Biochemist: The target is maize PYRD, a chloroplast riboflavin biosynthesis protein: PRLAAGALSGRCQAQAAGDLDDAHYMRRCVELARKAAGHTSPNPMVGCVIVRDGRVVGEGFHPKAGQPHAEVFALRDAGNLAENATAYVSLEPCNHYGRTPPCTEALINAKVKEVVVGMTDPNPIVASKGIEKLQGAGISVRVGVEEALCRKLNEAYIHRMLTGKAFATLRATLSMNGIITNQIGKGADQSGGYYSQLMKEYDGVIISSDLAKMSALPLSREAGTNQPLCIIIAQGESSRLHIPSLSQEHASRAIVLADSPVTVEPAGVEVAVFRQIDLESILQLLAQRGLCSVLVDFREAGESFASLLNDFQEDKLVQKVVVEVLPFWLASDGLSNLAFGGSQSFPLKNLELRDVNGSVLLEGYV

The starting binder is a nanobody: EVQLVESGGGLVQPGRSLTLSCAASGFTFSEYSMGWYRQAPGKQRELVAAINKGSTFYADSVKGRFTISRDNAKNSIYLQMNSLRPEDTALYYCATYGYTITGNKYTYLDYWGQGTQVTVSS

Co-folded model of the target and the binder:
């Protein structure tokens, strides 16, 4: 953009030149954390940068669940230079023992003079305990630098901590003339494309049984990616469901949620039967299975699948919407779009758009 | 077993130079930061200079006069001290501390040498 972001910066950046440096280092923490996208669930993504005399002397991020936290990697990198340094961390350092000592202890032992925190831990059981431990050891702590960016980084984790439910995004595709379509944009599902990136970023993807019968199951083509669990919704399904793109060796990549008993081919695919399938029950089940984020991929949707999304804003079941607008004008010989959200109108918040290989991708929050 | 052995201290006149050496063994030297610390009588130990894989640090009181360097082939670090002043008089320590990571666990390293005395006096 022609106008600098600094002209629109909030009052958090109006203080001094040091505040601008803080934002720079915290944004680096967020960049580092994103390297672990798709690998840390149920843990949040966290980055840490150690700065001494205006120079980065150590960096780290949490690479996946079960491994050390970002602070430990950054402290290993900084070594002796961590003493009297400032540690920037995108999320409040942990203060509990698990398989490893807490990160607060690591920072204290390294004798950092100051810790700058992007956001406090949203988990109410542990919130502020890391900050208090550091302060009790004589370390200066500042909180809230680039807080909005740090919260966006872990929006799914925060949602799960506060609600017990998975963070849900609705994805749909429209033609230029507003018709819901089953296509995705050219190249979107290839490496570097937005659809491939979405599959990397979400723990699960919810699809209709019609899509599962007709197409390859959604996957990411990003290198080194943990693939999302495919959650296939089978409403009104016959006694058999065949998923032609899924081999028996990969049966664990999918689960079928059905409203009646169904035999799935290939063998080994888990089936859960519900008397009534609704989005709230699906999201609760997925959270219980450890999923923090799910994408509802609205393609090949019949009336039953679409009804899962009725009034999704009112029920607060979907937090985010992603719409791809394709550069096509589709013939409209009486076709109608399936409605999302039922009978109420509402604005989306924080609307963003970008050009993606000839299509427009729109993103907003419910 | 980790060992850090300092050498090169001594008595020297103001304005002259000394080179301190620290030989390290018992760990993968090239992967860890190293530092020189000093402690004058009645004062707290202070970091004088440090080196990791990408950065060097110098205390304000020694900038421009002291240079830290590292020879990974010899598992050694050095402190070149030029234009010495009486206030540089101290016991100088070589140290490494920080974290190692093995699998899912990490360990704090805290190893120090015995120290070598530097006395700057007329």
């Amino acid at each position: 953009p022609r106008l600098a972001a600094g002209a629109l910066s909030g009052r958090c950046q109006a203080q001094a030149a040091g505040d601008l440096d803080d934002a720079h280092y915290m944004r680096r923490c967020v960049e580092l954390a994103r390297k672990a996208a798709g690998h840390t669930s149920p843990n949040p993504m966290v980055g840490c940068v150690i700065v001494r005399d205006g120079r980065v002397v150590g960096e780290g991020f949490h690479p996946k669940a079960g491994q050390p936290h970002a602070e430990v990697f950054a402290l290993r990198d900084a070594g002796n230079l961590a003493e009297n340094a400032t540690a920037y961390v995108s999320l409040e350092p942990c203060n509990h023992y698990g398989r490893t000592p807490p990160c607060t202890e690591a920072l204290i032992n390294a004798k950092v003079k100051e810790v700058v925190v992007g956001m406090t831990d949203p988990n109410p059981i542990v919130a502020s305990k890391g900050i208090e431990k550091l302060q009790g050891a004589g370390i200066s702590v500042r909180v809230g630098v680039e807080e909005a960016l740090c919260r966006k980084l872990n929006e799914a984790y925060i949602h799960r901590m506060l609600t017990g439910k998975a963070f849900a995004t609705l994805r749909a595709t429209l033609s230029m003339n507003g018709i819901i379509t089953n296509q995705i944009g050219k190249g979107a599902d290839q490496s570097g494309g937005y659809y491939s990136q979405l599959m990397k970023e979400y723990d699960g993807v919810i699809i209709s049984s019609d899509l599962a019968k007709m197409s390859a199951l959604p996957l990411s083509r990003e290198a080194g990616t943990n693939q999302p669990l495919c959650i296939i919704i089978a409403q009104g399904e016959s006694s058999r469901l065949h998923i032609p793109s899924l081999s028996q060796e990969h049966a664990s990549r999918a689960i079928v949620l059905a409203d009646s008993p169904v035999t799935v081919e290939p063998a080994g695919v888990e089936v859960a039967v519900f008397r009534q399938i609704d989005l709230e029950s699906i999201l609760q089940l997925l959270a219980q299975r450890g999923l923090c984020s799910v994408l509802v991929d609205f393609r090949e949707a019949g009336e039953s699948f679409a009804s899962l999304l009725n009034d999704f804003q009112e029920d607060k079941l979907v937090q985010k919407v992603v719409v791809e607008v394709l550069p096509f004008w589709l013939a409209s010989d009486g076709l109608s779009n399936l409605a999302f959200g039922g009978s109420q109108s509402f604005p989306l918040k924080n609307l963003e758009l970008r050009d993606v290989n000839g299509s427009v991708l729109l993103e907003g929050y419910v | 077993e980790v060992q850090l052995v300092e050498s090169g201290g001594g008595l020297v006149q103001p304005g002259r130079s000394l080179t301190l050496s620290c030989a390290a063994s018992g760990f993968t030297f090239s992967e860890y930061s190293m530092g020189w610390y000093r402690q004058a009588p009645g004062k707290q130990r202070e970091l004088v200079a440090a080196i990791n894989k990408g950065s060097t640090f110098y205390a304000d009181s020694v900038k421009g006069r002291f240079t830290i360097s590292r020879d990974n082939a010899k598992n050694s670090i050095y402190l070149q001290m030029n234009s010495l002043r009486p206030e540089d008089t101290a016991l100088y320590y070589c140290a490494t501390y920080g974290y190692t990571i093995t699998g899912n666990k990490y360990t704090y390293l805290d190893y120090w040498g015995q120290g070598t005395q530097v006395t700057v006096s007329s």

Where does it sit?

Structural biologist: Mainly against two helices and nearby loops. Numbering each chain sequentially, without an antibody scheme, binder Ser33 and Tyr37 hydrogen-bond to target Asn80, CDR2 covers target Leu81, and CDR3 lies across target Val72, Leu75 and Arg76. All structures and binding changes here are computed, not measured.

Biochemist: In the first round, is Phe57Asp/Thr96Leu/Tyr106Asn a gain or a loss for binding?

Structural biologist: A large predicted loss. Binder Phe57 originally rests against target Arg52 and Leu81, Tyr106 covers target Pro68, Val72 and Pro101, and Thr96 grazes target Asn80. The variant has no reliable placement. Replacing two rings with small polar groups plausibly removes needed packing.

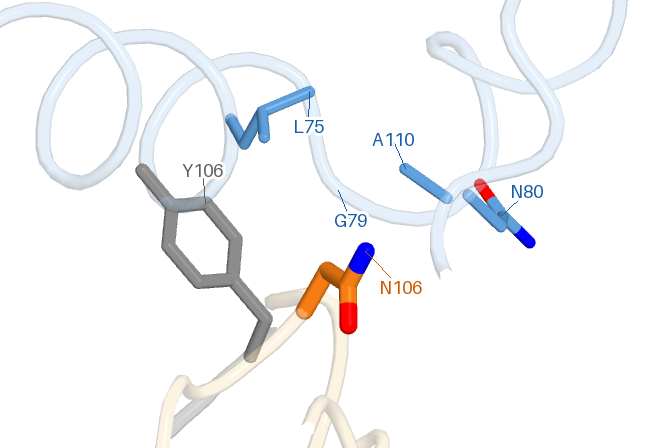
Tyr106Asn, with the old binder overlaid on the new pose, shows the old side chain in gray, the new in orange, and target Leu75, Gly79, Asn80 and Ala110 in blue. Only one of the repeated predictions is pictured each time, with dashes for its possible hydrogen bonds; the text goes by what most predictions agree on, which may be fewer bonds.

Biochemist: With Glu31Tyr/Tyr97Lys/Thr100Glu, is binding tightened or loosened?

Structural biologist: Greatly tightened, by prediction, making this the best design so far. In CDR3, Tyr97's hydrogen bond to target Glu83 becomes a Lys97 salt bridge. Despite the nearby positive charge of target Lys111, the lysine also lies against target Asn80, which gains hydrogen bonds from the binder backbone at 97 and Met34. Binder positions 31 and 100 make no steady contact, so Lys97 is the likeliest contributor, though it isn't isolated.

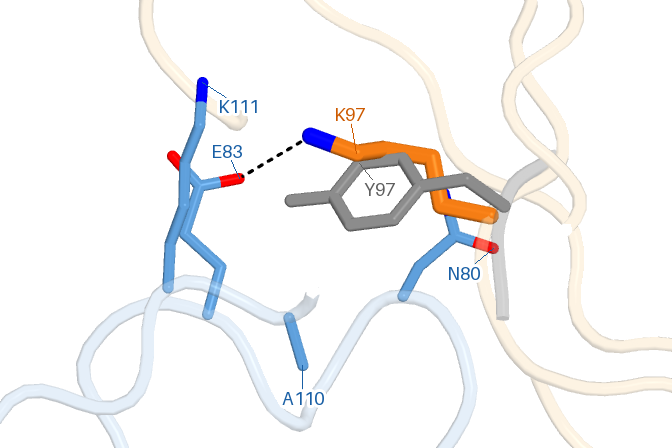
Tyr97Lys beside target Asn80, Glu83 and Lys111.

Biochemist: Would adding Thr56Glu/Lys97His make binding worse or better?

Structural biologist: Far worse, as modelled. Binder position 56 keeps its backbone hydrogen bond to target Arg55. Histidine, shorter and mostly neutral, loses the salt bridge, and target Asn80 loses two hydrogen bonds from the binder backbone, which may explain the drop.

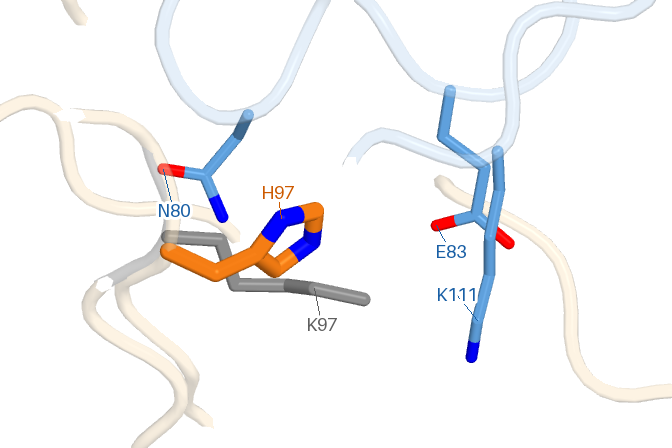
Lys97His with target Asn80, Glu83 and Lys111.

Biochemist: What does Tyr31Glu/Thr96Val/Thr107Lys do to affinity?

Structural biologist: Predicted affinity hardly moves, so the swaps aren't kept. Binder positions 31 and 107 have no lasting contacts, and Val96 only brushes target Asn80, like the similarly shaped threonine. Binder Met34 and Asn52 each lose a hydrogen bond without evident cost.

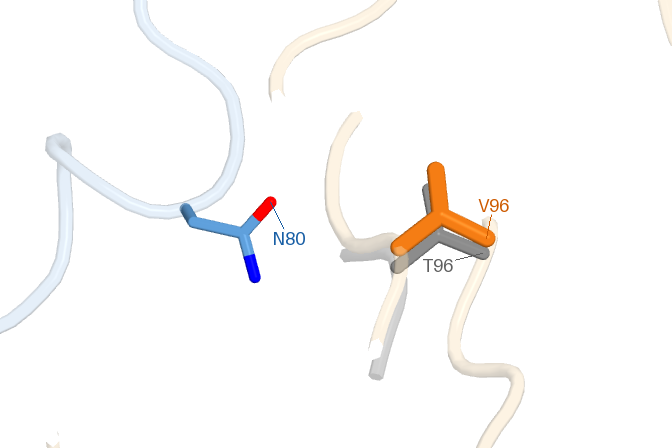
Thr96Val next to target Asn80.

Biochemist: Does Asn52Leu/Ala95Thr/Asn104Tyr bind more tightly than the best design so far?

Structural biologist: No, predicted binding is weaker. In CDR2, Asn52 hydrogen-bonds to the backbone of target Val57 and Asp77, whereas leucine just leans on target Leu81. Binder Thr95 bonds to target Asn80, but binder Met34 and Tyr37 stop doing so. The new Tyr104 reaches target Arg99. The lost polar contacts may outweigh the added packing.

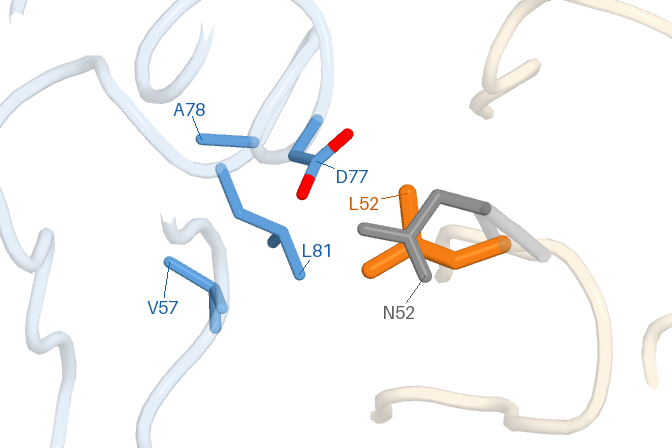
Asn52Leu among target Val57, Asp77, Ala78 and Leu81.

Biochemist: Is Tyr31Glu/Asn104Ser/Thr107Lys a gain or a loss?

Structural biologist: A slight predicted gain, and all three swaps carry forward. Binder Ser104 skims target Gly66 and Pro68, much as asparagine does, while the other two still lack steady partners. The contacts don't explain the improvement.

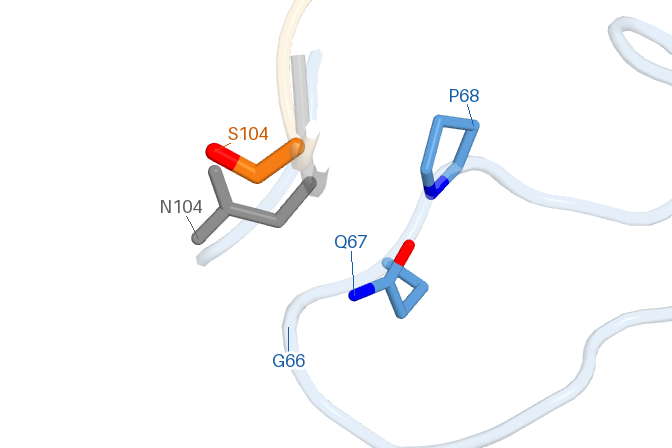
Asn104Ser near target Gly66, Gln67 and Pro68.

Biochemist: Does Ser104Asp tighten or loosen binding?

Structural biologist: Neither, in the prediction, so serine stays. Aspartate only grazes the same target loop, suggesting that this edge of the interface tolerates a charge.

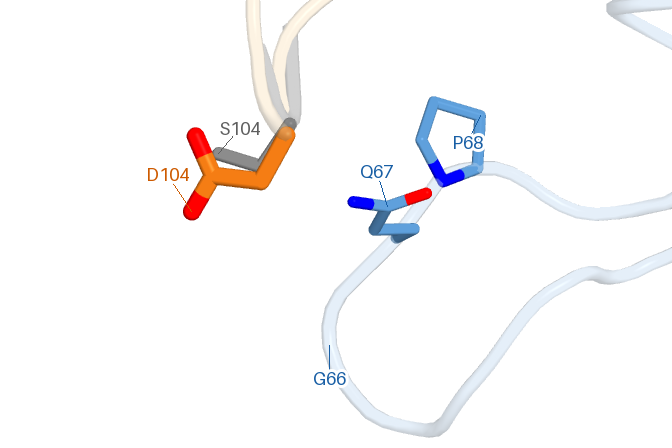
Ser104Asp near target Gly66, Gln67 and Pro68.

Biochemist: Would Lys97Tyr/Tyr99Asp/Tyr106Leu make binding worse or better?

Structural biologist: Much worse, by prediction, with no dependable pose. Besides Lys97, the binder gives up Tyr99, which lies against target Val72, Leu75, Arg76 and Ala106, and the Tyr106 ring covering the target's prolines. Aspartate probably suits that largely nonpolar surface poorly, but the three effects can't be separated.

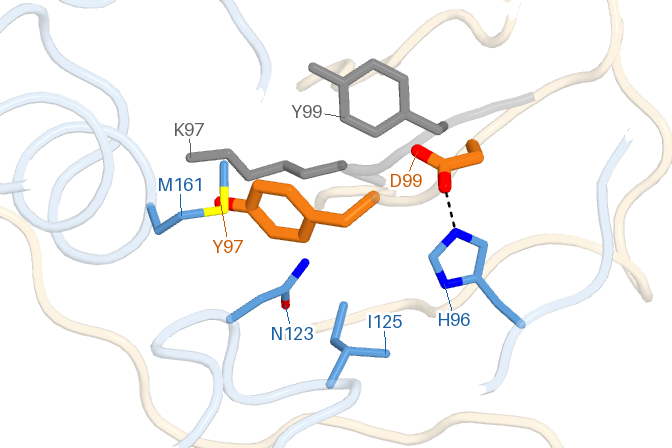
Lys97Tyr/Tyr99Asp, with the old binder overlaid on the new pose, beside target His96, Asn123, Ile125 and Met161.

Biochemist: What does Phe57Tyr/Thr96Val/Ser104Asp do to affinity?

Structural biologist: It reduces predicted affinity. Binder Tyr57 adds hydrogen bonds to target Arg52 and Asp53, while binder positions 96 and 104 remain marginal. However, binder Asn52 loses both bonds to the target backbone, and Thr56 loses its bond to target Arg55. The new hydroxyl may come at the expense of CDR2's fit.

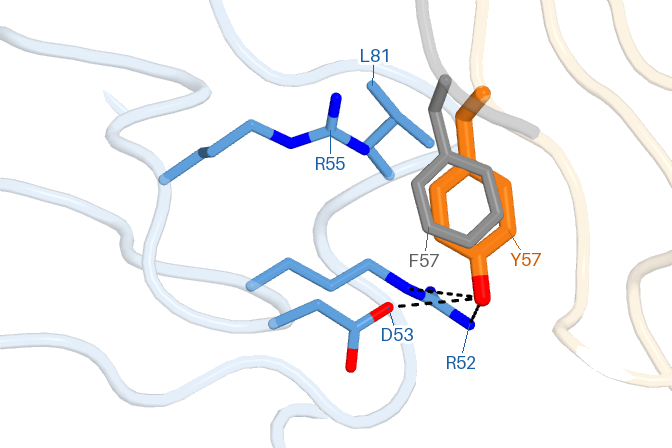
Phe57Tyr with target Arg52, Asp53, Arg55 and Leu81.

Biochemist: Does Phe57Leu/Thr96Ile/Ser104Thr bind more tightly than the best design so far?

Structural biologist: No, modelled binding is probably weaker. Binder Leu57 keeps target Arg52 and Leu81 but loses Asp53. Binder Thr104 meets target Gly66, and Ile96 scarcely reaches target Asn80. The pose shifts, perhaps to accommodate the bulkier isoleucine.

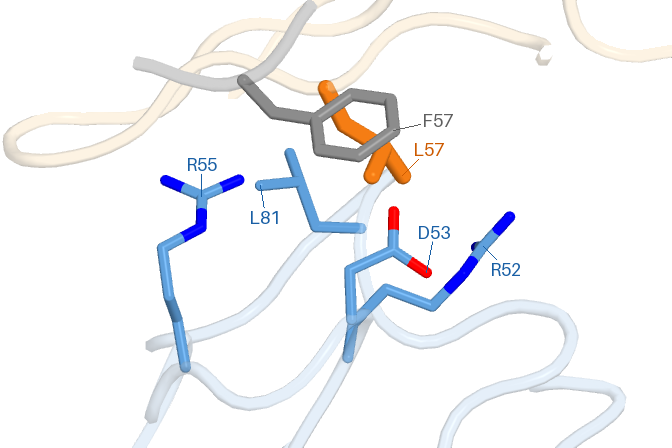
Phe57Leu with target Arg52, Asp53, Arg55 and Leu81.

Biochemist: Is Asn52Tyr/Phe57Asp/Tyr99Trp a gain or a loss?

Structural biologist: A large predicted loss, with no trustworthy placement. The binder loses the amide that bonds to the target backbone, puts a charge where phenylalanine covers target Leu81, and enlarges the ring beside target Leu75. Any of these could spoil the fit.

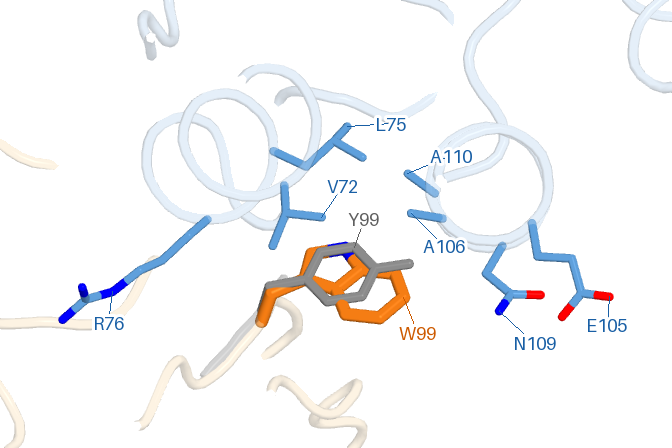
Tyr99Trp among target Val72, Leu75, Arg76 and Ala106.

Biochemist: With Phe57Leu/Thr96Leu/Ser104Thr, is binding tightened or loosened?

Structural biologist: Tightened, as computed, and this becomes the best design so far. Binder Leu57 and Thr104 make the same contacts as in round ten. Binder Asn52 gains packing against target Leu81 and a bond to target Ala78's backbone, although Lys97 loses its salt bridge and Tyr99 leaves target Val72. Only leucine versus isoleucine at binder position 96 separates the two rounds. Both merely brush target Asn80, so leucine's advantage is probably indirect, perhaps in how CDR3 sits.

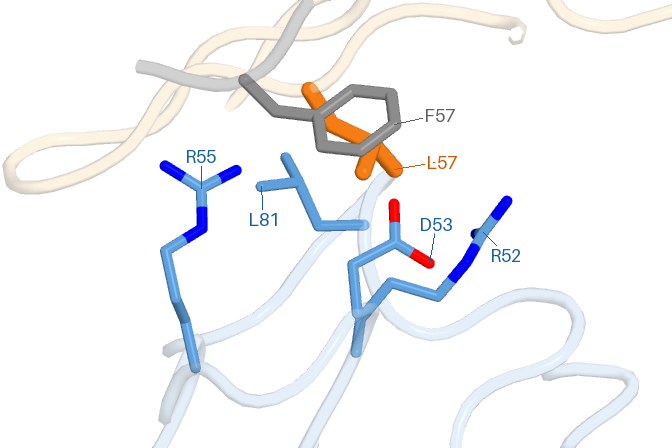
Phe57Leu beside target Arg52, Asp53, Arg55 and Leu81.

Biochemist: Would Asn52Tyr alone make that design worse or better?

Structural biologist: Far worse, by prediction. Asparagine's bonds to the backbone of target Val57, Asp77 and Ala78 give way to a glancing touch on Asp77, and binder Ser33 and Lys97 lose contacts with target Asn80. The ring seems too large here, and the return of Lys97's salt bridge doesn't compensate.

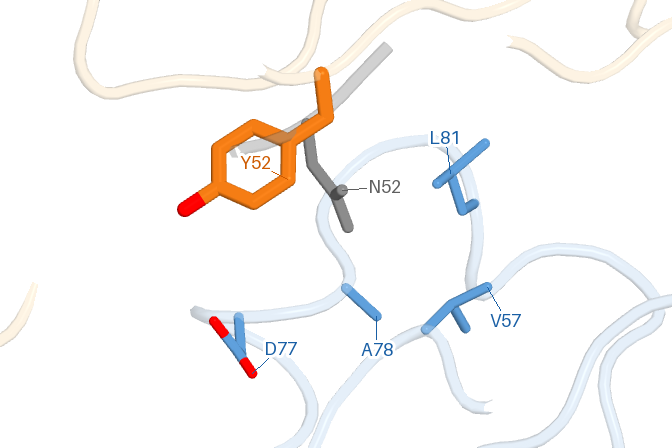
Asn52Tyr among target Val57, Asp77, Ala78 and Leu81.

Biochemist: What does Lys97Pro/Tyr99Met do to affinity?

Structural biologist: It sharply reduces expected affinity, leaving no convincing pose. Binder Lys97 holds target Asn80 through its backbone, and proline has no backbone NH to donate. Methionine lacks the ring and hydroxyl that Tyr99 offers target Leu75, Arg76 and Ala106. Either swap could be responsible.

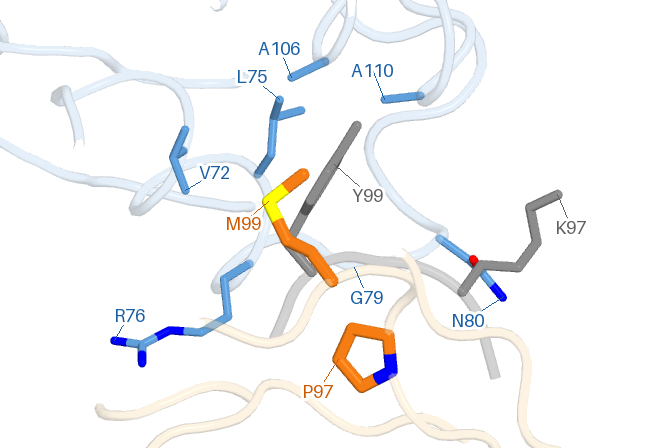
Lys97Pro/Tyr99Met with target Leu75, Arg76, Asn80 and Ala106.

Biochemist: Which design is best overall?

Structural biologist: Round twelve's, predicted to bind far better than the start, with a confidently modelled interface. It carries Phe57Leu/Thr96Leu/Tyr97Lys/Thr100Glu/Asn104Thr/Thr107Lys: EVQLVESGGGLVQPGRSLTLSCAASGFTFSEYSMGWYRQAPGKQRELVAAINKGSTLYADSVKGRFTISRDNAKNSIYLQMNSLRPEDTALYYCALKGYEITGTKYKYLDYWGQGTQVTVSS

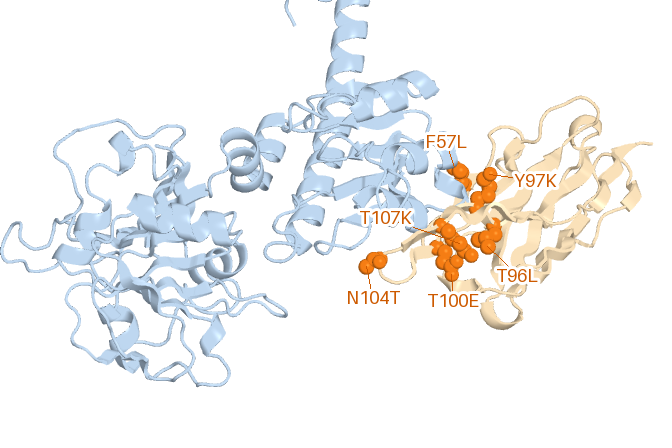
The final complex, with the target pale blue, the binder pale orange and side chains that differ from the start as orange spheres.

Biochemist: What does this target want from a binder?

Structural biologist: The predictions favor hydrogen bonds surrounding target Asn80, from binder Ser33, Tyr37 and the backbone at 34, 95 and 97. On the binder, they favor a compact asparagine at 52 to reach the target backbone, a nonpolar residue at 57 over target Leu81, leucine over isoleucine at 96, and lysine at 97, though its salt bridge appears dispensable. Binder Tyr99, Ile101 and Tyr106 cover the target's helices and prolines, while 31, 104 and 107 look tolerant. The clearest thing to avoid is a bulky ring at binder position 52. Combined swaps also argue against aspartate at 57, proline or histidine at 97, and replacing the tyrosines at 99 and 106.